Mutating an antibody against a DUF1795 domain-containing protein

The target is a DUF1795 domain-containing protein from Verrucomicrobiaceae: MRLKRITYRGGIAEFELPANWKEEYADEGGGTFYEDRPDSGTLRLNVLSFEGPETITAADMVRTVFRPEAGMQDEDFQDGLRLRTYIAPATEGGESLSIYRWHVAVPVAPRSLRVVIFAHTILSGQERDDSIAQELKIIDSSVRSGMYSREAGVSGPYQHAN

The starting antibody Fv, with its heavy chain (HC) and light chain (LC) each numbered sequentially: VH: EVQLLESGGGLVQPGGSLRLSCAASGFTFSSFYLAWVRQAPGKGLEWVSRINRDGSSTHYADSVKGRFTISRDNSKNTLYLQMNSLRAEDTAVYYCAGVDTSYTFILIDTGGFYLEHWGQGTLVTVSS VL: DIQMTQSPSSLSASVGDRVTITCRASQSVYDLVAWYQQKPGKAPKLLIYKADFLQTGVPSRFSGSGSGTEFSLTISGLQPDDFATYYCQQYVSAPQTFGQGTKVEIK

The predicted pose of the binder on its target:
């Protein structure tokens, strides 16, 4: 499978997706990625920026932004970042959905925190399809091998990069 | 102890103006993000406006945009709401509320904050 | 704008009951939902922030859950002090909209 590199907003997030996936970017921020076929899941990328408490260290910031919770997996990764993964149920238009989530917490000097949010939405039960299982595996690998800028700049999913 | 006390409510005719104040004590005022929330008689809560620490960022509900101005004076520990071109539908109890950002993560660009502390409210009645 | 749809609009319950109030957002609000309690003639009081963090001084019989678009507030073992109106609020973006409220009444 041939991969392409996605560079979101100047390197806030860099990751790889299959070369044949569509890319859609909203004026107000965020990205949507999917294979153009009837049964594909849909990956959405959003970024939230937070101002942290005045007295907190970067390590404490990334550790405390994700309150420990049953059903959620938290782990240190990439030397000072933190990753949360979980699956959330949802309902849209009467359909039962499963949303696979990756939240990457990134400290941004001086005392800001960026949370890069990947959400892959499928119909509940589709996880048994080989093509969907492969999508989830590719996304998980791509998030974990991604590059996440720690530099301050034009922030947040609600500001459009031109 | 955090204390927020609204004042300046009263009876005013449609088209009139009124300035609400919220006096703060018991905390470092400049550490707070602040908001105005209103509640019409017998109705639910309606978010009106918010302001960050130094007043450089403000946001308004569409129903009040262009007519209301939120501001703060950190040297006087006071939040303001200037209300112009008042209408009957602006009749409500107006609450001052906020969150201490010294120990809290705050969404910077497009978000807001939950309302940790509330004043007791001041009644504004817009009637002929 | 993000709409917050709260249900039920009212409920009757007895002391000791478990009650659950739900709130649905018109689009994802992540976990940035707060819950407030309001008694007649009083200001609202924060109960829960970030969907399930209990505010200091709030009894442990209150709990929150949810993420994305579906959220709930649960009161386990309802007490006389809990008869009030409850509101959810999203605080992702302005306008930081509230649900319409749920009145919890004594049966």
């Amino acid at each position: 499978m041939r991969l392409k590199r996605i560079t979101y907003r100047g390197g806030i997030a860099e990751f790889e997706l299959p070369a044949n996936w569509k890319e859609e970017y909203a004026d107000e921020g965020g990205g949507t990625f999917y294979e153009d076929r009837p049964d594909s899941g849909t990956l959405r990328l959003n970024v939230l920026s937070f101002e942290g408490p005045e007295t907190i260290t970067a390590a404490d910031m990334v550790r405390t932004v994700f309150r420990p919770e049953a059903g959620m997996q938290d782990e240190d990764f990439q030397d000072g970042l933190r990753l949360r993964t979980y699956i959330a149920p949802a309902t849209e238009g009467g359909e039962s959905l499963s949303i696979y989530r990756w939240h990457v917490a990134v400290p941004v000097a001086p005392r800001s925190l960026r949370v890069v949010i990947f959400a892959h939405t499928i119909l509940s039960g589709q996880e048994r399809d080989d093509s969907i299982a492969q999508e989830l595996k590719i996304i998980d690998s791509s998030v974990r091998s991604g590059m996440y800028s720690r530099e301050a700049g034009v922030s947040g999913p609600y500001q459009h990069a031109n | 102890e955090v204390q927020l006390l609204e004042s300046g409510g009263g009876l005013v005719q449609p088209g009139g103006s009124l300035r609400l104040s919220c006096a703060a004590s018991g905390f470092t005022f400049s550490s707070f993000y602040l908001a105005w929330v209103r509640q019409a008689p017998g109705k639910g809560l309606e978010w009106v406006s918010r302001i960050n620490r130094d007043g450089s960022s403000t946001h308004y509900a569409d129903s009040v945009k262009g007519r209301f101005t939120i501001s703060r004076d950190n040297s006087k520990n006071t939040l303001y709401l200037q209300m112009n071109s008042l209408r009957a539908e602006d009749t409500a109890v107006y609450y001052c509320a906020g969150v201490d950002t010294s120990y809290t993560f705050i969404l910077i660009d497009t978000g807001g904050f939950y309302l940790e502390h509330w004043g007791q409210g001041t009644l504004v009645t817009v009637s002929s | 704008d993000i709409q917050m749809t709260q249900s039920p609009s009212s409920l009757s319950a007895s002391v000791g009951d478990r009650v659950t109030i739900t709130c649905r957002a018109s689009q994802s609000v992540y976990d940035l939902v707060a819950w407030y309690q309001q008694k007649p003639g009083k200001a609202p009081k924060l109960l829960i922030y970030k969907a399930d963090f209990l505010q200091t001084g709030v009894p442990s019989r209150f709990s929150g859950s949810g993420s994305g678009t579906e959220f709930s507030l649960t009161i386990s073992g309802l007490q006389p002090d809990d008869f009030a109106t409850y509101y959810c609020q999203q605080y992702v973006s302005a306008p930081q909209t509230f649900g319409q409220g749920t009145k919890v009444e004594i049966k």

All structures and binding changes here were predicted by computer, not measured.

Step 1. The first mutations were I to V at HC position 108, Y to K at LC position 30 and S to F at LC position 93. HC I108, in CDR-H3, lay along target strand residues S49, F50 and E51, with a backbone hydrogen bond to S49. LC Y30 rested on target L48 and I117, while LC S93 had no steady contact. Predicted affinity fell, and the starting design remained the baseline. The variant had no reliable pose, so lost hydrophobic packing is only a possible explanation.

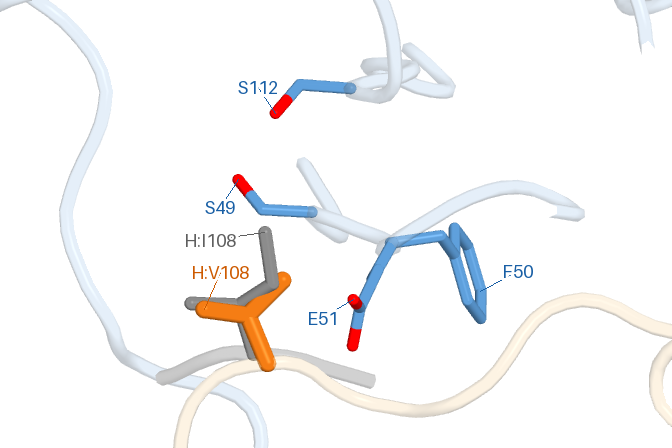
I to V at HC position 108 beside target S49, F50 and E51, with the old side chain gray, the new one orange and target residues blue. In every panel, a dashed line is a polar contact in that particular model; the description keeps to bonds found in a majority of the models.

Step 2. Y to R at HC position 103 was combined with Y to E at LC position 30 and F to T at LC position 53. HC Y103 only grazed target P53, LC Y30 covered L48 and I117, and LC F53 leaned on R67. The variant ranked higher and became the baseline. All three replacements kept those contacts, and LC E30 added a salt bridge to target R101, though LC K50 lost its hydrogen bond to the target V65 backbone. The new charge pair plausibly helped, but the three mutations share the credit.

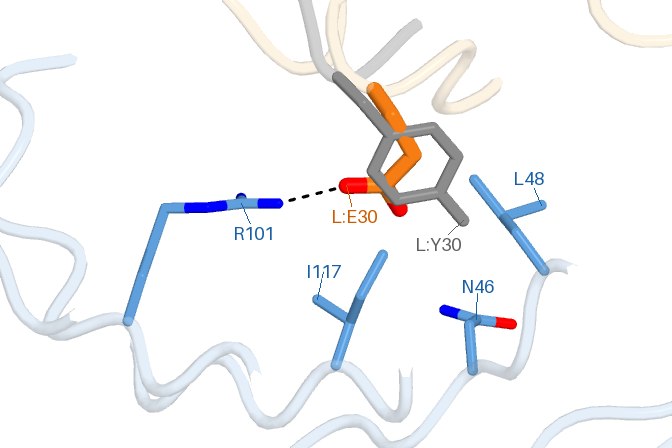
Y to E at LC position 30, with target N46, L48, R101 and I117.

Step 3. Next came T to N at HC position 104, F to L at HC position 105 and L to P at LC position 32. HC T104 brushed target E51 to P53, and LC L32 brushed L48. HC F105 sat among target F50, G52, P53, I56, M61, V65 and L113, where strand, loop and helix meet. The set was computed to be strongly unfavorable and was dropped. No dependable pose emerged. Leucine may have underfilled the hydrophobic pocket, and proline may have strained CDR-L1.

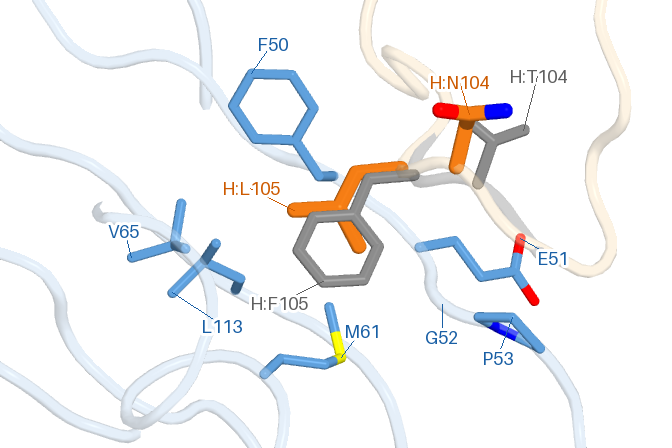
F to L at HC position 105 and T to N at HC position 104, with target F50 to P53, M61, V65 and L113.

Step 4. Three CDR-H3 neighbors changed: L to V at HC position 107, I to Q at 108 and D to L at 109. HC L107 packed against target L48 and F50, I108 followed the strand from S49 to E51, and D109 lightly touched S49. Predicted affinity fell sharply, so the baseline stood. The variant could not be placed with confidence. Shortening one hydrophobic side chain and making the next polar probably spoiled the fit to the strand.

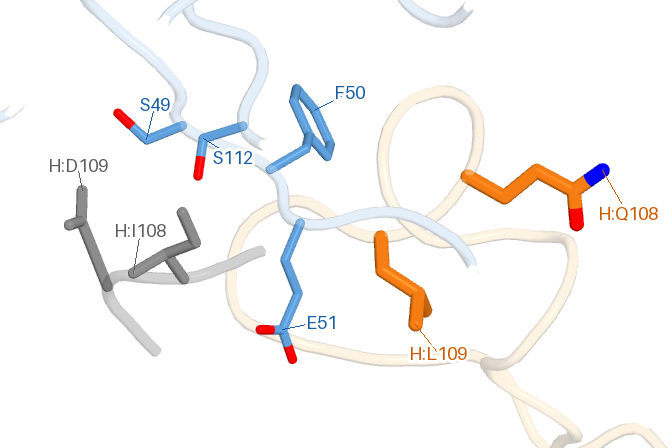
I to Q at HC position 108 and D to L at HC position 109, laid onto the earlier pose beside target S49, F50 and E51.

Step 5. F to L at HC position 105 was tried alone, replacing the ring held among target F50, M61, V65 and their neighbors. It was predicted to diminish binding and was not kept. Even this single mutation left the pose uncertain, suggesting that the pocket needs a broad, flat side chain as well as a hydrophobic one. The drop was smaller than in step 3, so the other mutations there probably added to the cost.

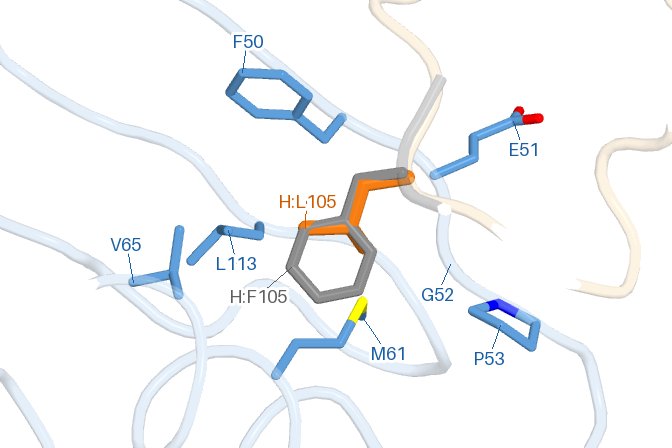
F to L at HC position 105, among target F50, P53, M61, V65 and L113.

Step 6. I to R at HC position 106 was paired with D to W at LC position 52. HC I106 made a backbone hydrogen bond with target E51, and LC D52, in CDR-L2, sat near the like-charged target E69. The pair ranked lower and was set aside. No convincing pose was found, leaving the cause unclear. Arginine could in principle keep the backbone bond, but either large side chain may have been hard to fit.

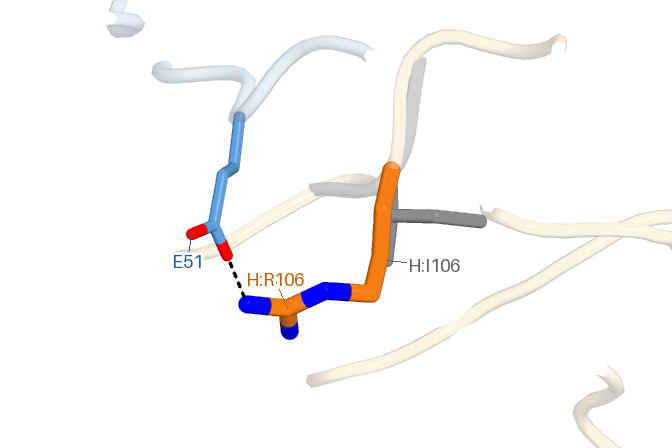
I to R at HC position 106, next to target E51.

Step 7. This step made T to S at HC position 101 and V to L at LC position 33. HC T101 skimmed target G52 and P53, and LC V33 had no consistent target contact. Predicted affinity rose, and both mutations joined the baseline. Neither position gained a contact, but the pose shifted and LC L32 now packed against target F50. The benefit may have been indirect, through how the loops sat.

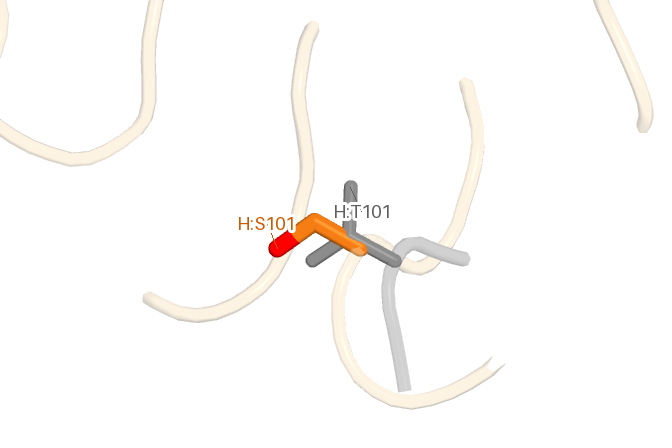
T to S at HC position 101, with no target residue close enough to be drawn.

Step 8. Arginine went in twice, as S to R at HC position 101 and L to R at HC position 107. HC S101 was at the fringe of target G52 and P53, while L107 covered L48 and F50. The combination was computed to be highly unfavorable, and the baseline was unchanged. There was no trustworthy pose to inspect. A charged group is a poor match for a leucine and phenylalanine surface, although crowding at HC position 101 could also have mattered.

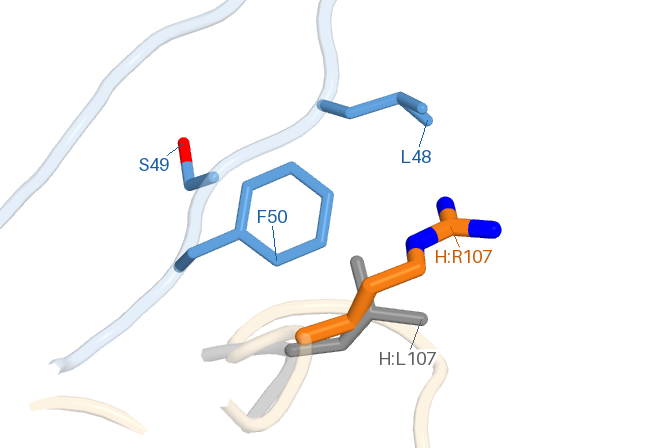
L to R at HC position 107, with target L48, S49 and F50.

Step 9. The next pair was S to N at HC position 101 and D to Q at HC position 109. The old residues made only glancing contacts, the serine with target G52 and P53 and the aspartate with S49. The variant ranked far lower and was discarded. Its pose was unresolved, and those faint contacts do not explain so large a loss. One or both short side chains may have helped shape CDR-H3.

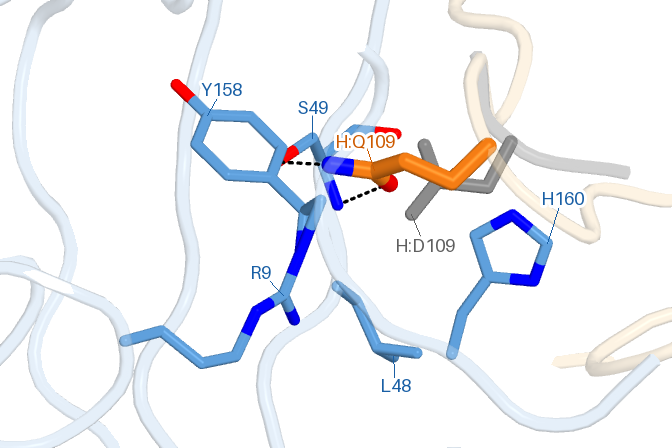
D to Q at HC position 109, with target R9, L48, S49, Y158 and H160.

Step 10. A lone mutation, E to G at LC position 30, removed the side chain that paired with target R101 and packed against I117. Predicted affinity fell steeply, so the glutamate stayed. The glycine variant lacked a reliable pose. Tyrosine had supported a pose here without a salt bridge, so the loss probably reflected missing packing and a looser loop as well as missing charge.

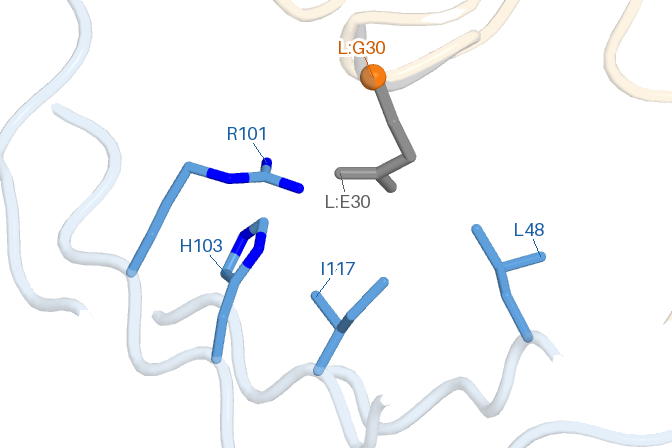
E to G at LC position 30, laid onto the earlier pose with target L48, R101, H103 and I117.

Step 11. S to T at HC position 102 came with L to P at LC position 32. HC S102 lightly touched target P53 and E54, and LC L32 rested on F50. These mutations were predicted to diminish binding and were not carried forward. The pose moved: HC T102 grazed only P53, LC P32 packed on L48, and HC L107 also lost F50. LC E30 slid to target N46, while LC D31 took over its contacts with R101 and I117. Since a salt bridge survived, poorer coverage of F50 is a plausible cause.

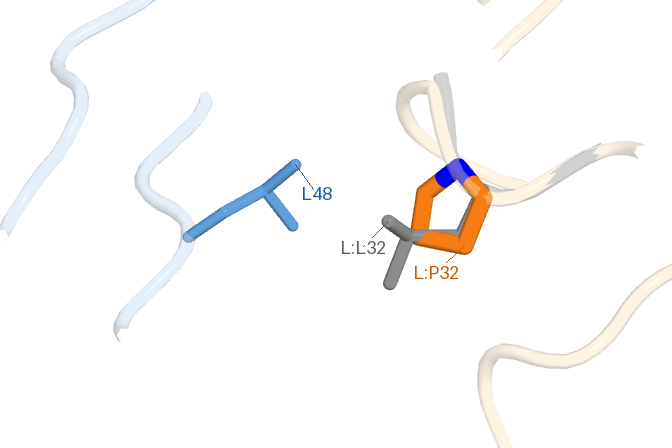
L to P at LC position 32 near target L48, with the old binder laid onto the new pose.

Step 12. D to N at LC position 52 was tested by itself. The aspartate's negative charge lay close to that of E69, in a target loop. The mutation was computed to be favorable and entered the baseline. LC N52 hydrogen-bonded to both R67 and E69 of the target. A neutral amide of nearly the same size can donate and accept hydrogen bonds, so it likely relieved the repulsion while suiting both neighbors.

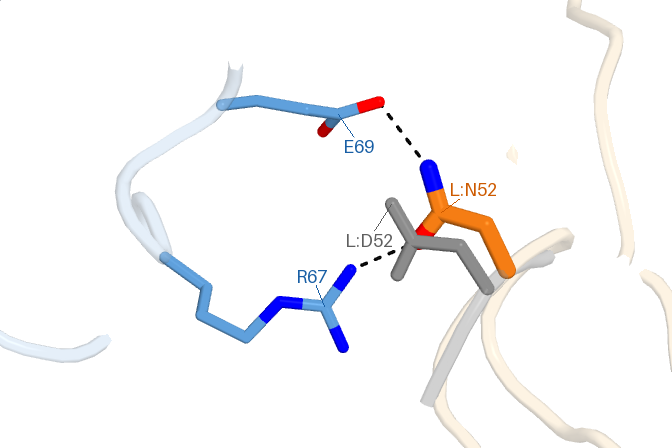
D to N at LC position 52, with target R67 and E69.

Step 13. Farther along CDR-H3, the mutations were G to A at HC position 112 and F to I at HC position 113. Neither old residue had steady contact with the target. Together they were predicted to boost binding, giving a new baseline. The replacements made no steady contact either, but HC D109 now packed against target L48 and hydrogen-bonded to the backbone and side chain of S49. The pair may have settled the loop into a better shape for meeting the strand.

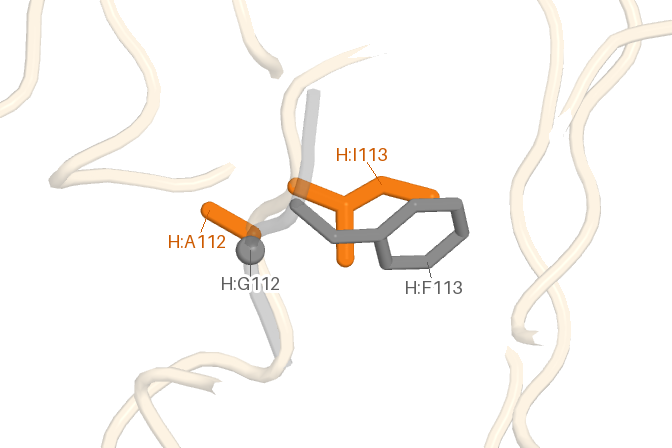
G to A at HC position 112 and F to I at HC position 113, with no target residue near enough to be drawn.

Step 14. F to Y at HC position 105 was joined by I to L at HC position 108. HC F105 filled the pocket lined by target F50, G52, P53, M61, V65 and L113, and I108 ran along S49 to E51. Predicted affinity fell, and neither mutation was kept. HC L108 preserved the strand contacts, but Y105 lost V65 and L113, and D109 lost its packing and its bond to the S49 side chain. The tyrosine hydroxyl may have sat badly in the nonpolar pocket, though the leucine could have disturbed its neighbor.

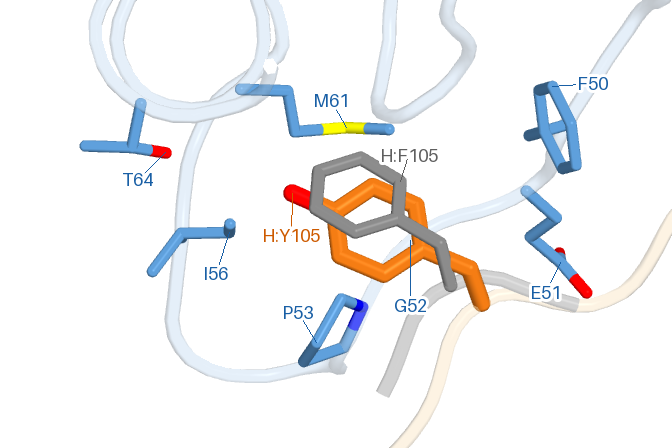
F to Y at HC position 105, with target F50, P53, I56, M61 and T64.

Step 15. This variant carried L to Y at HC position 107, I to V at HC position 108 and T to K at LC position 53. HC L107 contacted target L48 and F50, HC I108 contacted S49 to E51, and LC T53 leaned on R67. It ranked much lower, leaving the baseline in place. Both HC replacements kept their partners, and LC K53 traded R67 for a salt bridge with E69. LC K50 lost its hydrogen bond to the target V65 backbone, which the baseline had regained. These contacts hardly account for the size of the drop, and a poorer fit along the strand is only a guess.

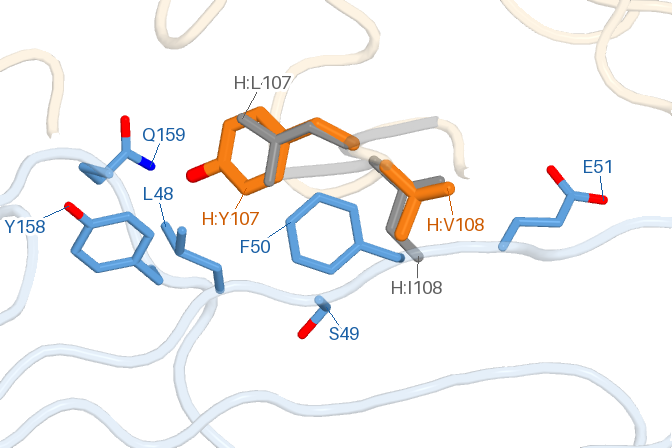
I to V at HC position 108 and L to Y at HC position 107, with target L48, S49, F50 and E51.

Step 16. T to I at HC position 104 was combined with D to Y at HC position 109. HC T104 brushed target E51 to P53, while D109 packed against L48 and S49 and hydrogen-bonded to the latter. The pair was predicted to diminish binding greatly and was dropped. No confident placement was obtained. A bulky ring probably could not reproduce the aspartate's close polar fit, though the isoleucine may have contributed.

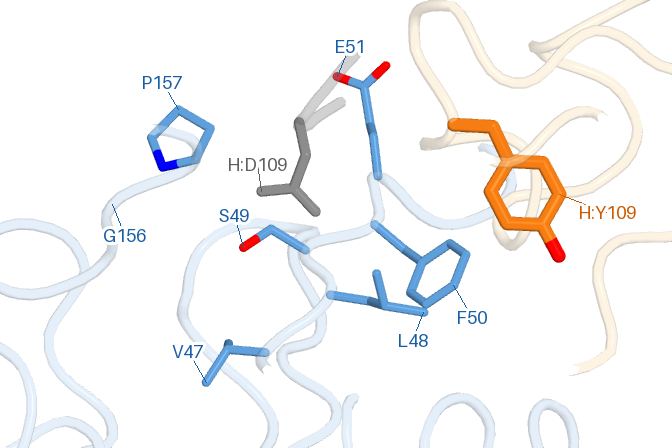
D to Y at HC position 109, laid onto the earlier pose beside target V47 to E51.

The best design was the baseline from step 13, which ranked far higher than the start and had a confidently predicted interface. It carried S101, R103, A112 and I113 in the HC, and E30, L33, N52 and T53 in the LC.

Its sequence: VH: EVQLLESGGGLVQPGGSLRLSCAASGFTFSSFYLAWVRQAPGKGLEWVSRINRDGSSTHYADSVKGRFTISRDNSKNTLYLQMNSLRAEDTAVYYCAGVDSSRTFILIDTGAIYLEHWGQGTLVTVSS VL: DIQMTQSPSSLSASVGDRVTITCRASQSVEDLLAWYQQKPGKAPKLLIYKANTLQTGVPSRFSGSGSGTEFSLTISGLQPDDFATYYCQQYVSAPQTFGQGTKVEIK

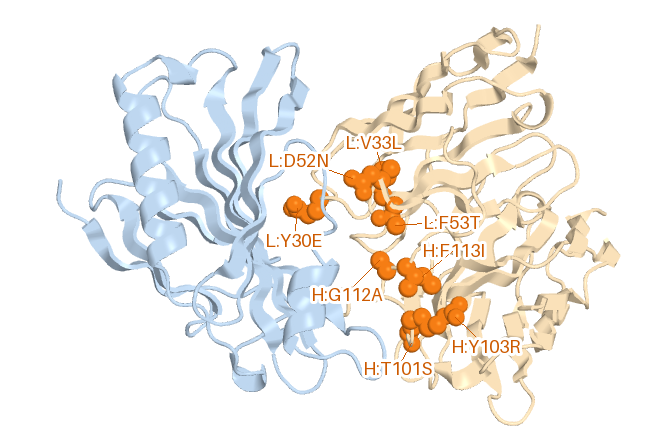
The final complex, with the target pale blue, the binder pale orange and the side chains that differ from the start as orange spheres.

Against this target, the predictions favor a CDR-H3 that pairs with the strand from L48 to E51 and puts phenylalanine at HC position 105 into the pocket around F50, M61, V65 and L113. They favor keeping aliphatic side chains at HC I106, L107 and I108, with backbone bonds from 106 and 108, and the short, polar HC D109 against target S49. Around this core, HC R53 pairs with target E51 and LC L32 helps cover F50. The preferred LC offers glutamate at position 30, to meet target R101 while packing on L48 and I117, and a neutral amide at position 52 beside target E69.

The clearest things to avoid are leucine at HC position 105, glycine at LC position 30 and an acid facing target E69. Every variant that altered HC positions 104 to 109 or put proline at LC position 32 also ranked lower, though most carried several mutations. Modest changes with little or no target contact were predicted to help in pairs, apparently by improving the fit of their neighbors.